# Fitting a minibinder to a mycobacterial DUF5642 protein

The binder covers an exposed β-strand, a neighbouring helix and the nearby loops of a DUF5642 family protein from Mycobacterium. It is 68 residues long and meets this surface mainly through its second helix and second strand.

Target sequence: VGGVGGVGEVGEVAGTAGTAGIGDPAVASAPVALWGFRPGWTSDPAPCGVLADPAPQPRAVRGLSASGSGGIVYVVATAGAHAGVDPGLLDGCGRWRLTSGHSAATVELVGAPEIPGAVTVGLSASITTAVESGTQTEARAHTFVAYLPDSTAAVTLINDPGSPKPPLSPRYAADLLVATVSELRG

Starting binder: MRRFRFSIDISEDGRPLARDPSFREMLRLARETLIEMARERGERERFDLELWDSDGRTVSFTAEVDPD

Predicted structure:
Amino acid sequence: VGGVGGVGEVGEVAGTAGTAGIGDPAVASAPVALWGFRPGWTSDPAPCGVLADPAPQPRAVRGLSASGSGGIVYVVATAGAHAGVDPGLLDGCGRWRLTSGHSAATVELVGAPEIPGAVTVGLSASITTAVESGTQTEARAHTFVAYLPDSTAAVTLINDPGSPKPPLSPRYAADLLVATVSELRG
Amino acid sequence: MRRFRFSIDISEDGRPLARDPSFREMLRLARETLIEMARERGERERFDLELWDSDGRTVSFTAEVDPD
Repeated sequence: VGGVGGVGEVGEVAGTAGTAGIGDPAVASAPVALWGFRPGWTSDPAPCGVLADPAPQPRAVRGLSASGSGGIVYVVATAGAHAGVDPGLLDGCGRWRLTSGHSAATVELVGAPEIPGAVTVGLSASITTAVESGTQTEARAHTFVAYLPDSTAAVTLINDPGSPKPPLSPRYAADLLVATVSELRG
Repeated sequence: MRRFRFSIDISEDGRPLARDPSFREMLRLARETLIEMARERGERERFDLELWDSDGRTVSFTAEVDPD
């Protein structure tokens, strides 16, 4: 188990308040970590978990987060080789589960924007955490990933269901991925 | 035509990183990110931002986007 102080709850994401003291920005920047899951999470089926950690050993990472009313968006770019996405994997990973401690996510494949020269994947994650009172908290995240020849780009949008503001749409996150890839290539 | 005003308040510790070429690229993405969020919302909004890299360097700042 890595991470700071044994924290593992949803809402303690690497790019929000808990990134101080983390020794590996790559681990903290992965979609699974942004969804709030500490190292040691498992997936069912097990092979599907690679979708939530698309660049497990990048040469370099750069990221940004922007938080406002109603949610937070993350944009992460990695450099370095990655395994890509096996098309056969996607056939078996239309819907899968991810768990760690008191938190779980149901992850579904959703449509991703087409980007020339890249494989793209879209993920919708419904995240629940059991808290001390026996109550569940819920969050929804959307992650869109572009796998480029020697890099990845990912946009993760986490909407706050308790906010009075309308949630940002997954289309916003998908469009931002296209803009991100365009910026990285130029 | 819709124009947005974008302002940034960067801490003293963050100013050298904000001028680094790689962080300038991320700042351009941040501007686009915020403008699109403001367009989606249709109102003035203030955001807390953080940029980071593989060396563990971070820059935290706030930005404000105003619809025209």

The binder's strand pairs with the target's strand from Val61 to Ser67. Its helix runs from the target's Arg62 and Glu183 at one end to Leu168 and Tyr172 at the other.

All structures and changes in binding described here are computed, with none measured at the bench. Each candidate carries one or two swaps in the binder and is compared with the parent, the best design up to that point.

## The helix, the strand and their loops

What happens with glutamate in place of Arg28 and proline in place of Glu50?

Result: The pair is predicted to be strongly deleterious, and the binder cannot be placed with confidence. Arg28 normally forms a salt bridge with the target's Glu183, which glutamate would repel. Glu50 pairs its backbone with the target's Ser65, and proline lacks the amide hydrogen that such pairing uses. Either swap could be responsible.

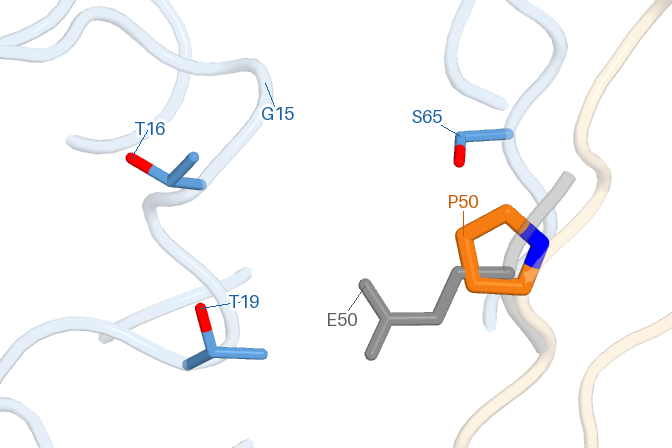
Proline in place of Glu50 near the target's Thr16, Thr19 and Ser65, with the old side chain gray, the new one orange and target residues blue. Here and below, any dashes link polar atoms that lie close in one sampled model; a bond that most other predictions lack is treated as absent in the text.

How about glutamine in place of Glu25, with methionine in place of Phe47?

Result: This combination is predicted to be beneficial and becomes the parent. Gln25 trades a salt bridge with the target's Arg62 for a hydrogen bond, and adds another to the backbone of Glu183. A neutral amide may suit a spot between opposite charges. Flexible Met47 lies along the target's Ala66, Ser67 and Gly68, where phenylalanine touches only Gly68. The two contributions cannot be separated.

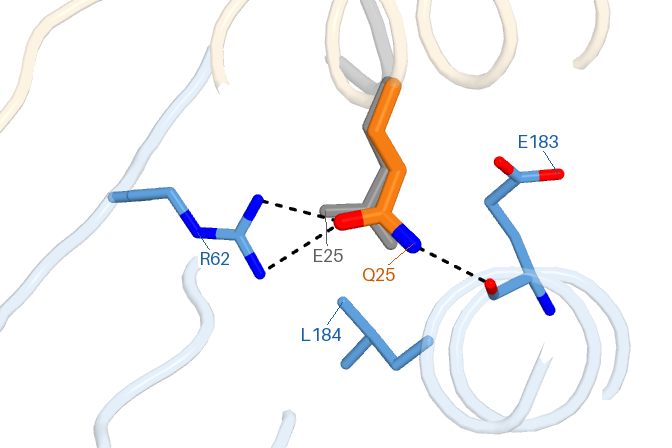
Glutamine in place of Glu25, with the target's Arg62, Glu183 and Leu184.

What follows from glutamine in place of Leu51 and valine in place of Ser54?

Result: These swaps are predicted to be severely deleterious, leaving no reliable model of the complex. In the parent, Leu51 rests on the target's Leu64, and Ser54 hydrogen-bonds to the backbone of Val61. Glutamine brings polarity to a greasy contact, while valine removes a hydroxyl, and either might matter.

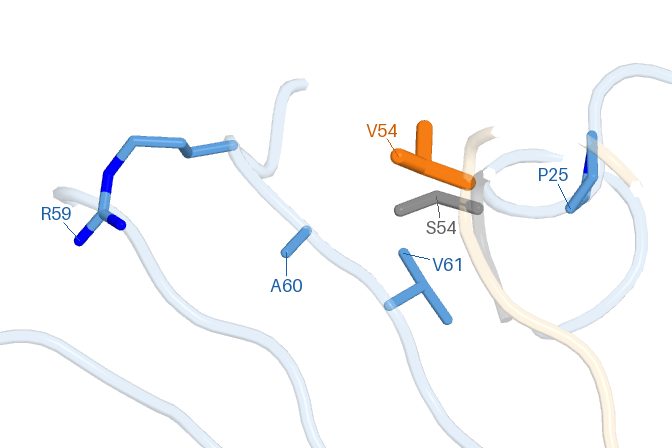
Valine in place of Ser54, with the target's Pro25, Ala60 and Val61.

What does lysine in place of Glu43 do?

Result: The charge reversal is predicted to be neutral, so the parent stays. A salt bridge with the target's Lys165 gives way to two neighbouring positive charges, and the binder's Glu45 loses its bridge to that lysine too. These loop charges may be exposed enough for water to screen them.

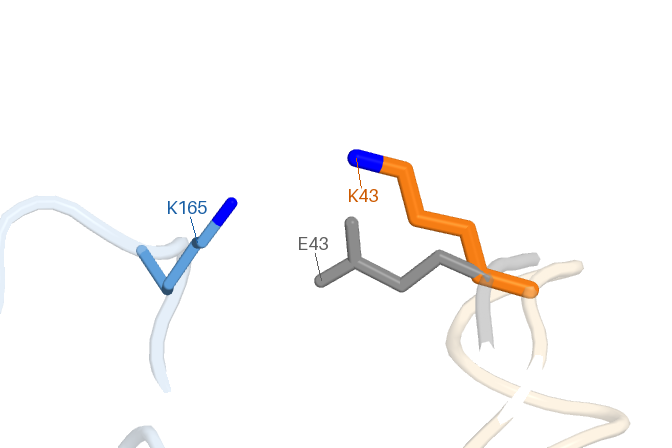
Lysine in place of Glu43, with the target's Lys165.

## Along the binder's helix

How does a candidate fare with aspartate in place of Ser22 and lysine in place of Leu29?

Result: The change is predicted to be highly deleterious. Both new residues form salt bridges, Asp22 with the target's Arg62 and Lys29 with Glu183, but the binder's Gln25 loses both hydrogen bonds. Lys29 also gives up leucine's contact with the target's Thr180. The new ion pairs may be poor compensation for that network and nonpolar packing.

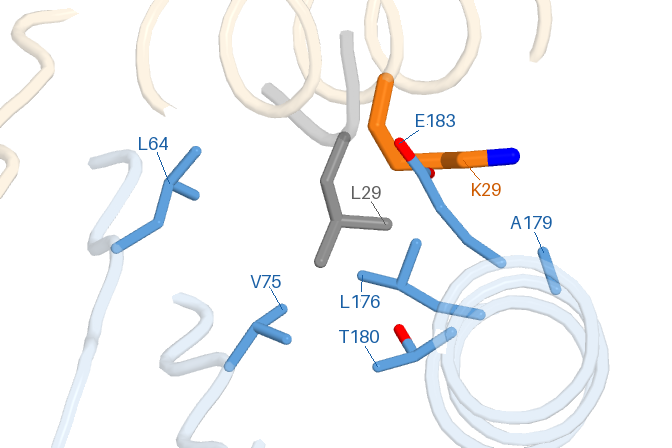
Lysine in place of Leu29, with the target's Leu176, Ala179, Thr180 and Glu183.

What about leucine in place of Gln25?

Result: On its own, this swap is predicted to be strongly deleterious. Leucine still touches the target's Glu183 but cannot make glutamine's hydrogen bonds to that residue or Arg62. Farther along, the binder's Glu40 loses hold of the target's Leu168 and Ser169, suggesting that Gln25 helps seat the whole helix.

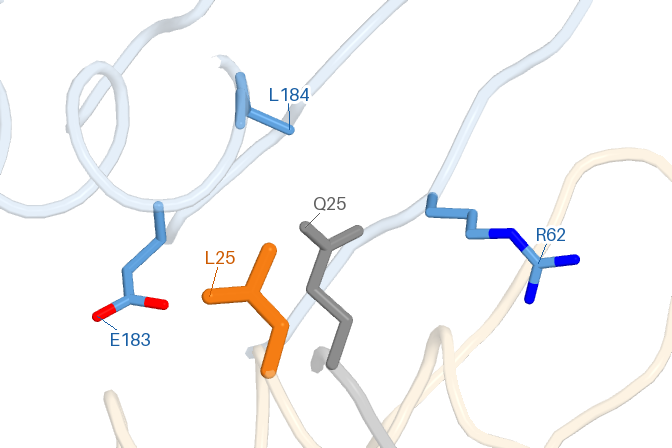
Leucine in place of Gln25, with the target's Arg62, Glu183 and Leu184.

What comes of valine in place of Thr33?

Result: Valine is predicted to be beneficial and is carried forward. Both residues pack against the target's Leu176 and make a backbone hydrogen bond to Tyr172, so the contacts do not explain the gain. Plausibly, a methyl group suits these nonpolar surroundings better than threonine's hydroxyl.

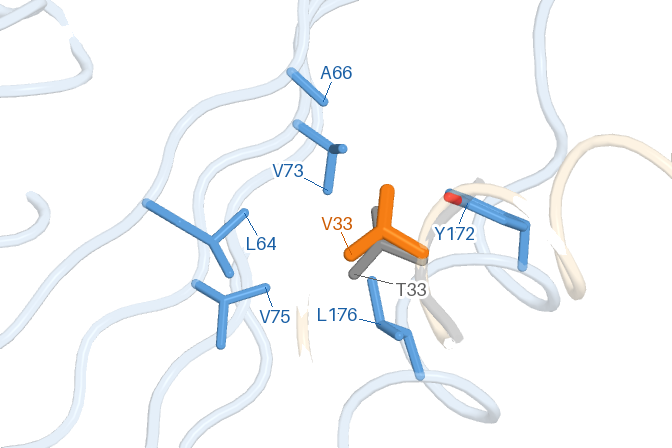
Valine in place of Thr33, with the target's Leu64, Val73, Tyr172 and Leu176.

And valine in place of Met37?

Result: Here valine is predicted to be deleterious. Methionine spans the target's Ser69, Leu168 and Tyr172, whereas valine reaches only Leu168, and the binder's Arg41 loses its own contact with that leucine. The site seems to need a longer side chain.

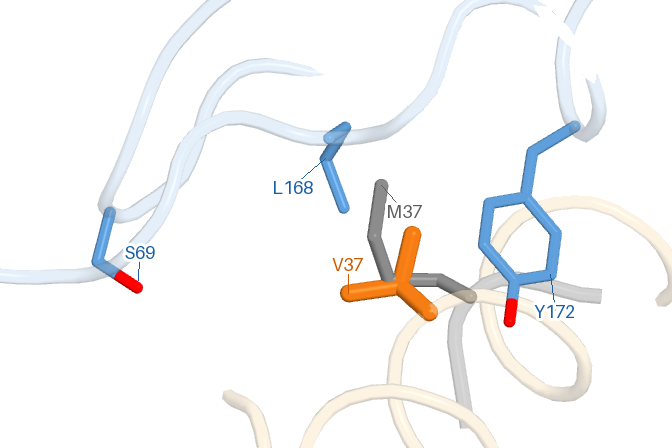
Valine in place of Met37, with the target's Ser69, Leu168 and Tyr172.

## Where helix and strand meet

What is the effect of isoleucine in place of Leu29 and phenylalanine in place of Trp52?

Result: Together they are predicted to be beneficial, giving a new parent. Ile29 keeps leucine's contacts with the target's Thr180 and Glu183 and adds Leu64, Val75 and Leu184. The binder's Val33 now reaches Leu64 too. Phe52 loses tryptophan's hydrogen bond to the target's Ser29 but keeps the backbone pairing with Gly63. Fuller nonpolar packing is a likely reason, though neither swap is tested alone.

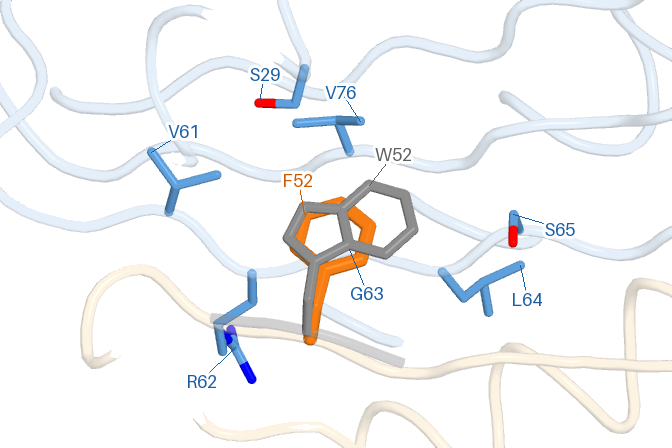
Phenylalanine in place of Trp52, with the target's Ser29, Gly63, Leu64 and Ser65.

What happens with aspartate in place of Arg28 and glutamine in place of Leu51?

Result: This pairing is predicted to be strongly deleterious. Asp28 sets a negative charge beside the target's Glu183, where arginine forms a salt bridge. Gln51 only grazes the target's Gly63 and Leu64, and the binder's Ile29 slips off Leu64 and Leu184. Repulsion and misplaced polarity could both contribute.

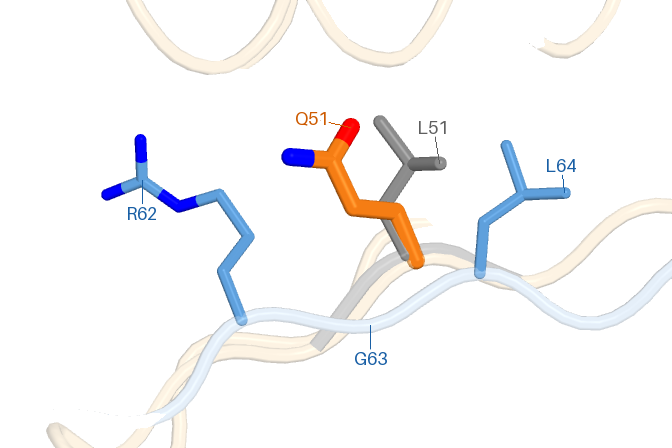
Glutamine in place of Leu51, with the target's Arg62, Gly63 and Leu64.

How about aspartate in place of Glu32, with asparagine in place of Leu51?

Result: The candidate's swaps are predicted to be severely deleterious. Asp32 still touches the target's Ala179, but its charge now lies near Glu183. Asn51 gives up leucine's packing on the target's Leu64, and the binder's Val33 loses that contact as well. Again, an acid near Glu183 arrives together with an amide at position 51, so the cause is ambiguous.

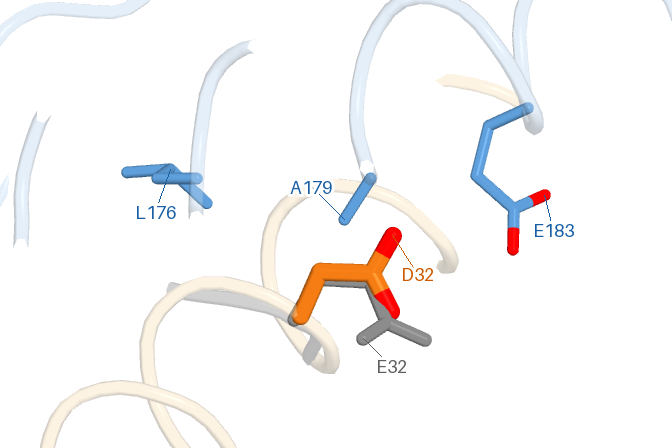
Aspartate in place of Glu32, with the target's Leu176, Ala179 and Glu183.

What do proline in place of Gln25 and alanine in place of Leu49 do?

Result: The two are predicted to be deleterious. Proline drops glutamine's hydrogen bonds, hardly meets the target's Glu183 and Leu184, and may distort the binder's helix. Ala49 still touches the target's Ala66, with less bulk. The lost hydrogen bonds echo the leucine swap at position 25, but alanine may share the cost.

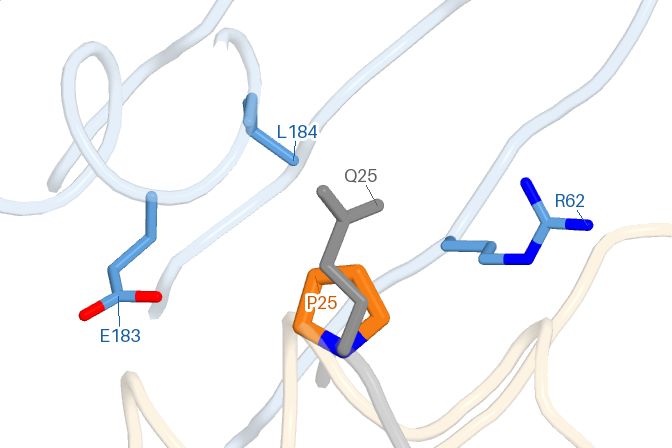
Proline in place of Gln25, with the target's Arg62, Glu183 and Leu184.

What about aspartate in place of Leu49?

Result: This single swap is predicted to be strongly deleterious, and no dependable binding arrangement emerges. Leucine packs against the target's Ala66, whose methyl group offers nothing to a carboxylate. Burying a charge there is probably costly.

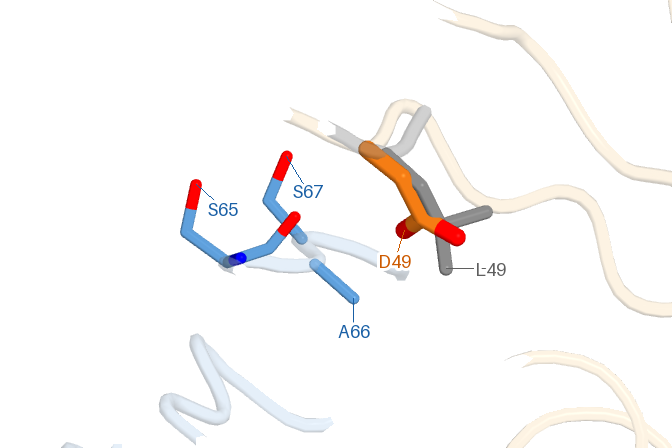
Aspartate in place of Leu49, with the target's Ser65, Ala66 and Ser67.

What follows from proline in place of Ser11 and alanine in place of Leu51?

Result: This pair is predicted to be beneficial, and both swaps join the parent. The contacts do not show why. Position 11 has no lasting contact with the target before or after, and Ala51 only brushes the target's Leu64, which also loses the binder's Met26 and Val33. Proline might stiffen its loop. Leucine's bulk is evidently dispensable here, so any harm from the earlier amides at position 51 more likely reflects their polarity.

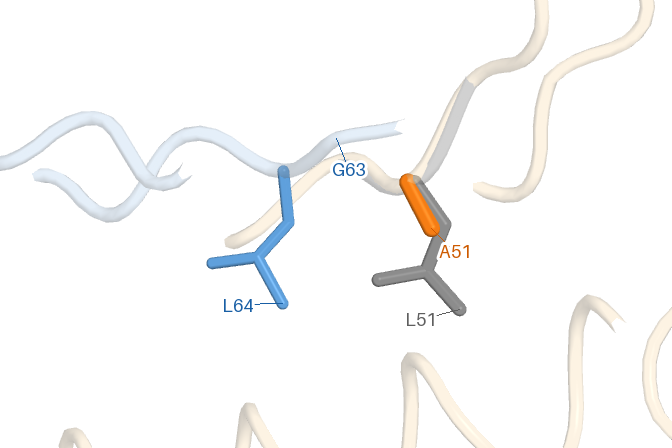
Alanine in place of Leu51, with the target's Gly63 and Leu64.

## Along the target's strand

What does asparagine in place of Asp48 do?

Result: Removing this charge is predicted to be neutral, and the parent is kept. Both residues pair with the target's Ser67 through backbone atoms, which the swap preserves.

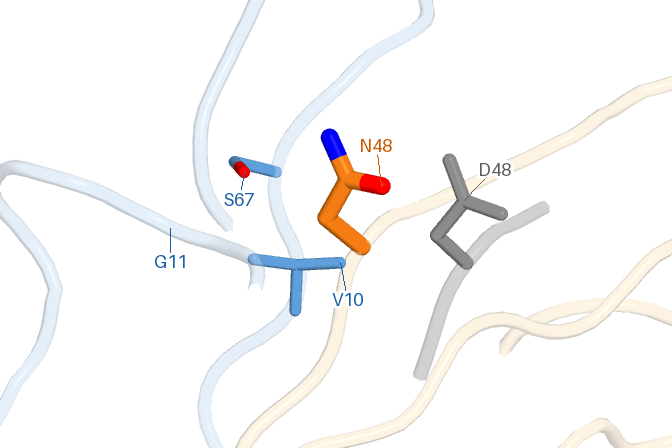
Asparagine in place of Asp48, with the target's Val10, Gly11 and Ser67.

And glutamate in place of Ser22?

Result: Glutamate is predicted to be neutral and is not adopted. It keeps the backbone hydrogen bond to the target's Arg62 and exchanges serine's side-chain hydrogen bond for packing, apparently an even trade.

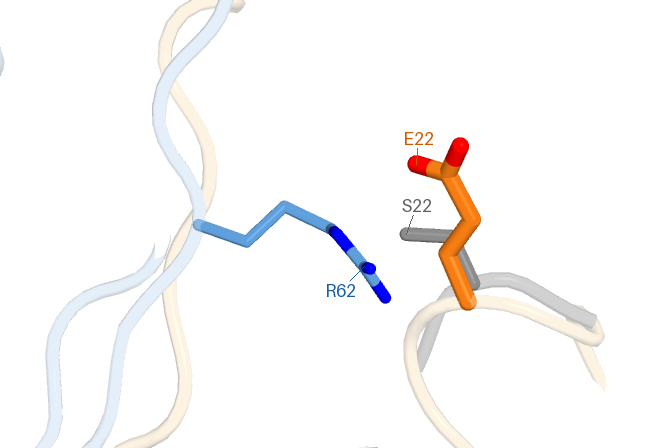
Glutamate in place of Ser22, with the target's Arg62.

What comes of glutamine in place of Asp55?

Result: The swap is predicted to be neutral, leaving the parent unchanged. Neither residue at this loop position stays in touch with the target, which probably explains the indifference.

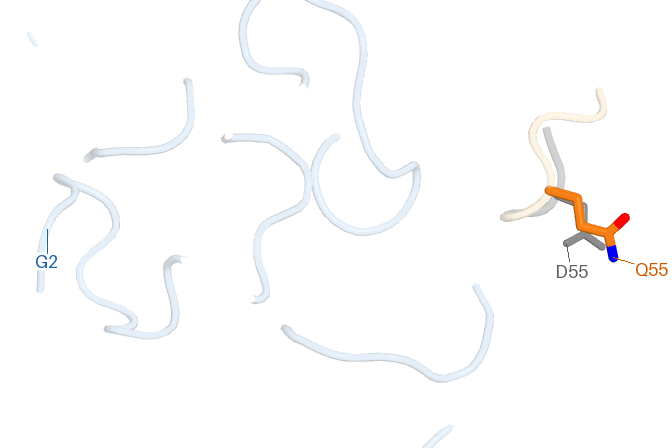
Glutamine in place of Asp55, with the target's Gly2.

How about lysine in place of Arg46, with glutamate in place of Asp48?

Result: These charge-preserving swaps are predicted to be neutral and are left behind. Like arginine, Lys46 only skims the target near Gly68, while Glu48 maintains the backbone pairing with the target's Ser67.

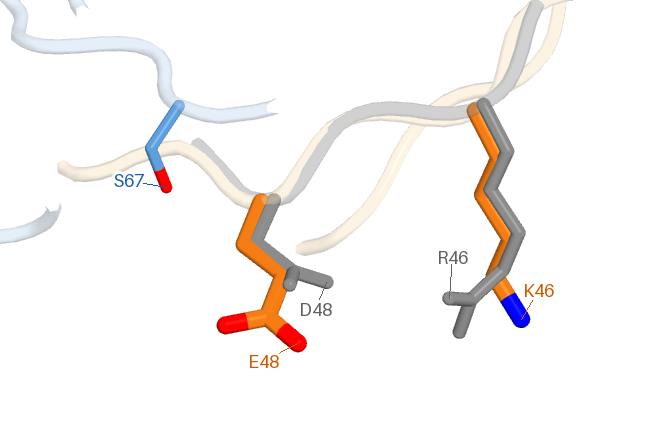
Glutamate in place of Asp48 and lysine in place of Arg46, with the target's Ser67.

## The interface as a whole

The best design carries Pro11, Gln25, Ile29, Val33, Met47, Ala51 and Phe52. It has a confidently modelled interface and is predicted to bind far better than the starting binder.

Final binder: MRRFRFSIDIPEDGRPLARDPSFRQMLRIAREVLIEMARERGERERMDLEAFDSDGRTVSFTAEVDPD

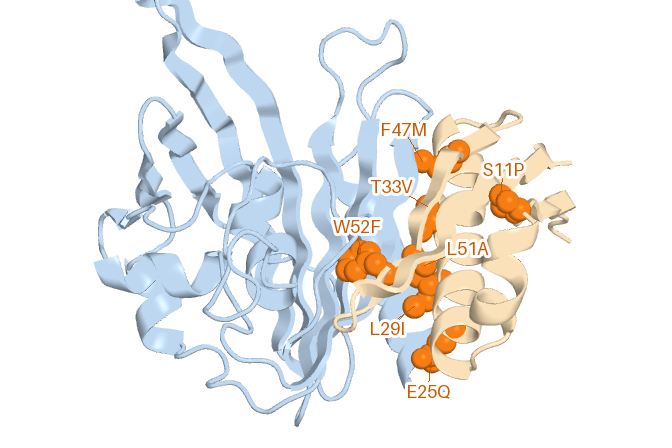
The final complex, with the target pale blue, the binder pale orange and side chains that differ from the start as orange spheres.

The predictions favor a binder strand whose backbone at positions 48, 50, 52 and 54 pairs with the target's Ser67, Ser65, Gly63 and Val61. On the binder's helix, they favor glutamine at 25, hydrogen-bonded to the target's Arg62 and Glu183, valine at 33 against Leu176, and a long methionine at 37 reaching Leu168 and Tyr172. Binder position 49 does best with leucine, over the target's Ala66.

With less certainty, because the swaps come in pairs, they favor a binder with arginine at 28 facing the target's Glu183, isoleucine at 29 in the nonpolar patch around Leu64, methionine at 47, alanine at 51 and phenylalanine at 52. Binder positions 22, 43, 46, 48 and 55 tolerate the polar alternatives tried.

The predictions argue against losing the hydrogen bonds at binder position 25, shortening 37 or putting an acid at 49. More tentatively, they discourage new negative charge near the target's Glu183, lysine at binder position 29, amides at 51 and proline within the paired strand.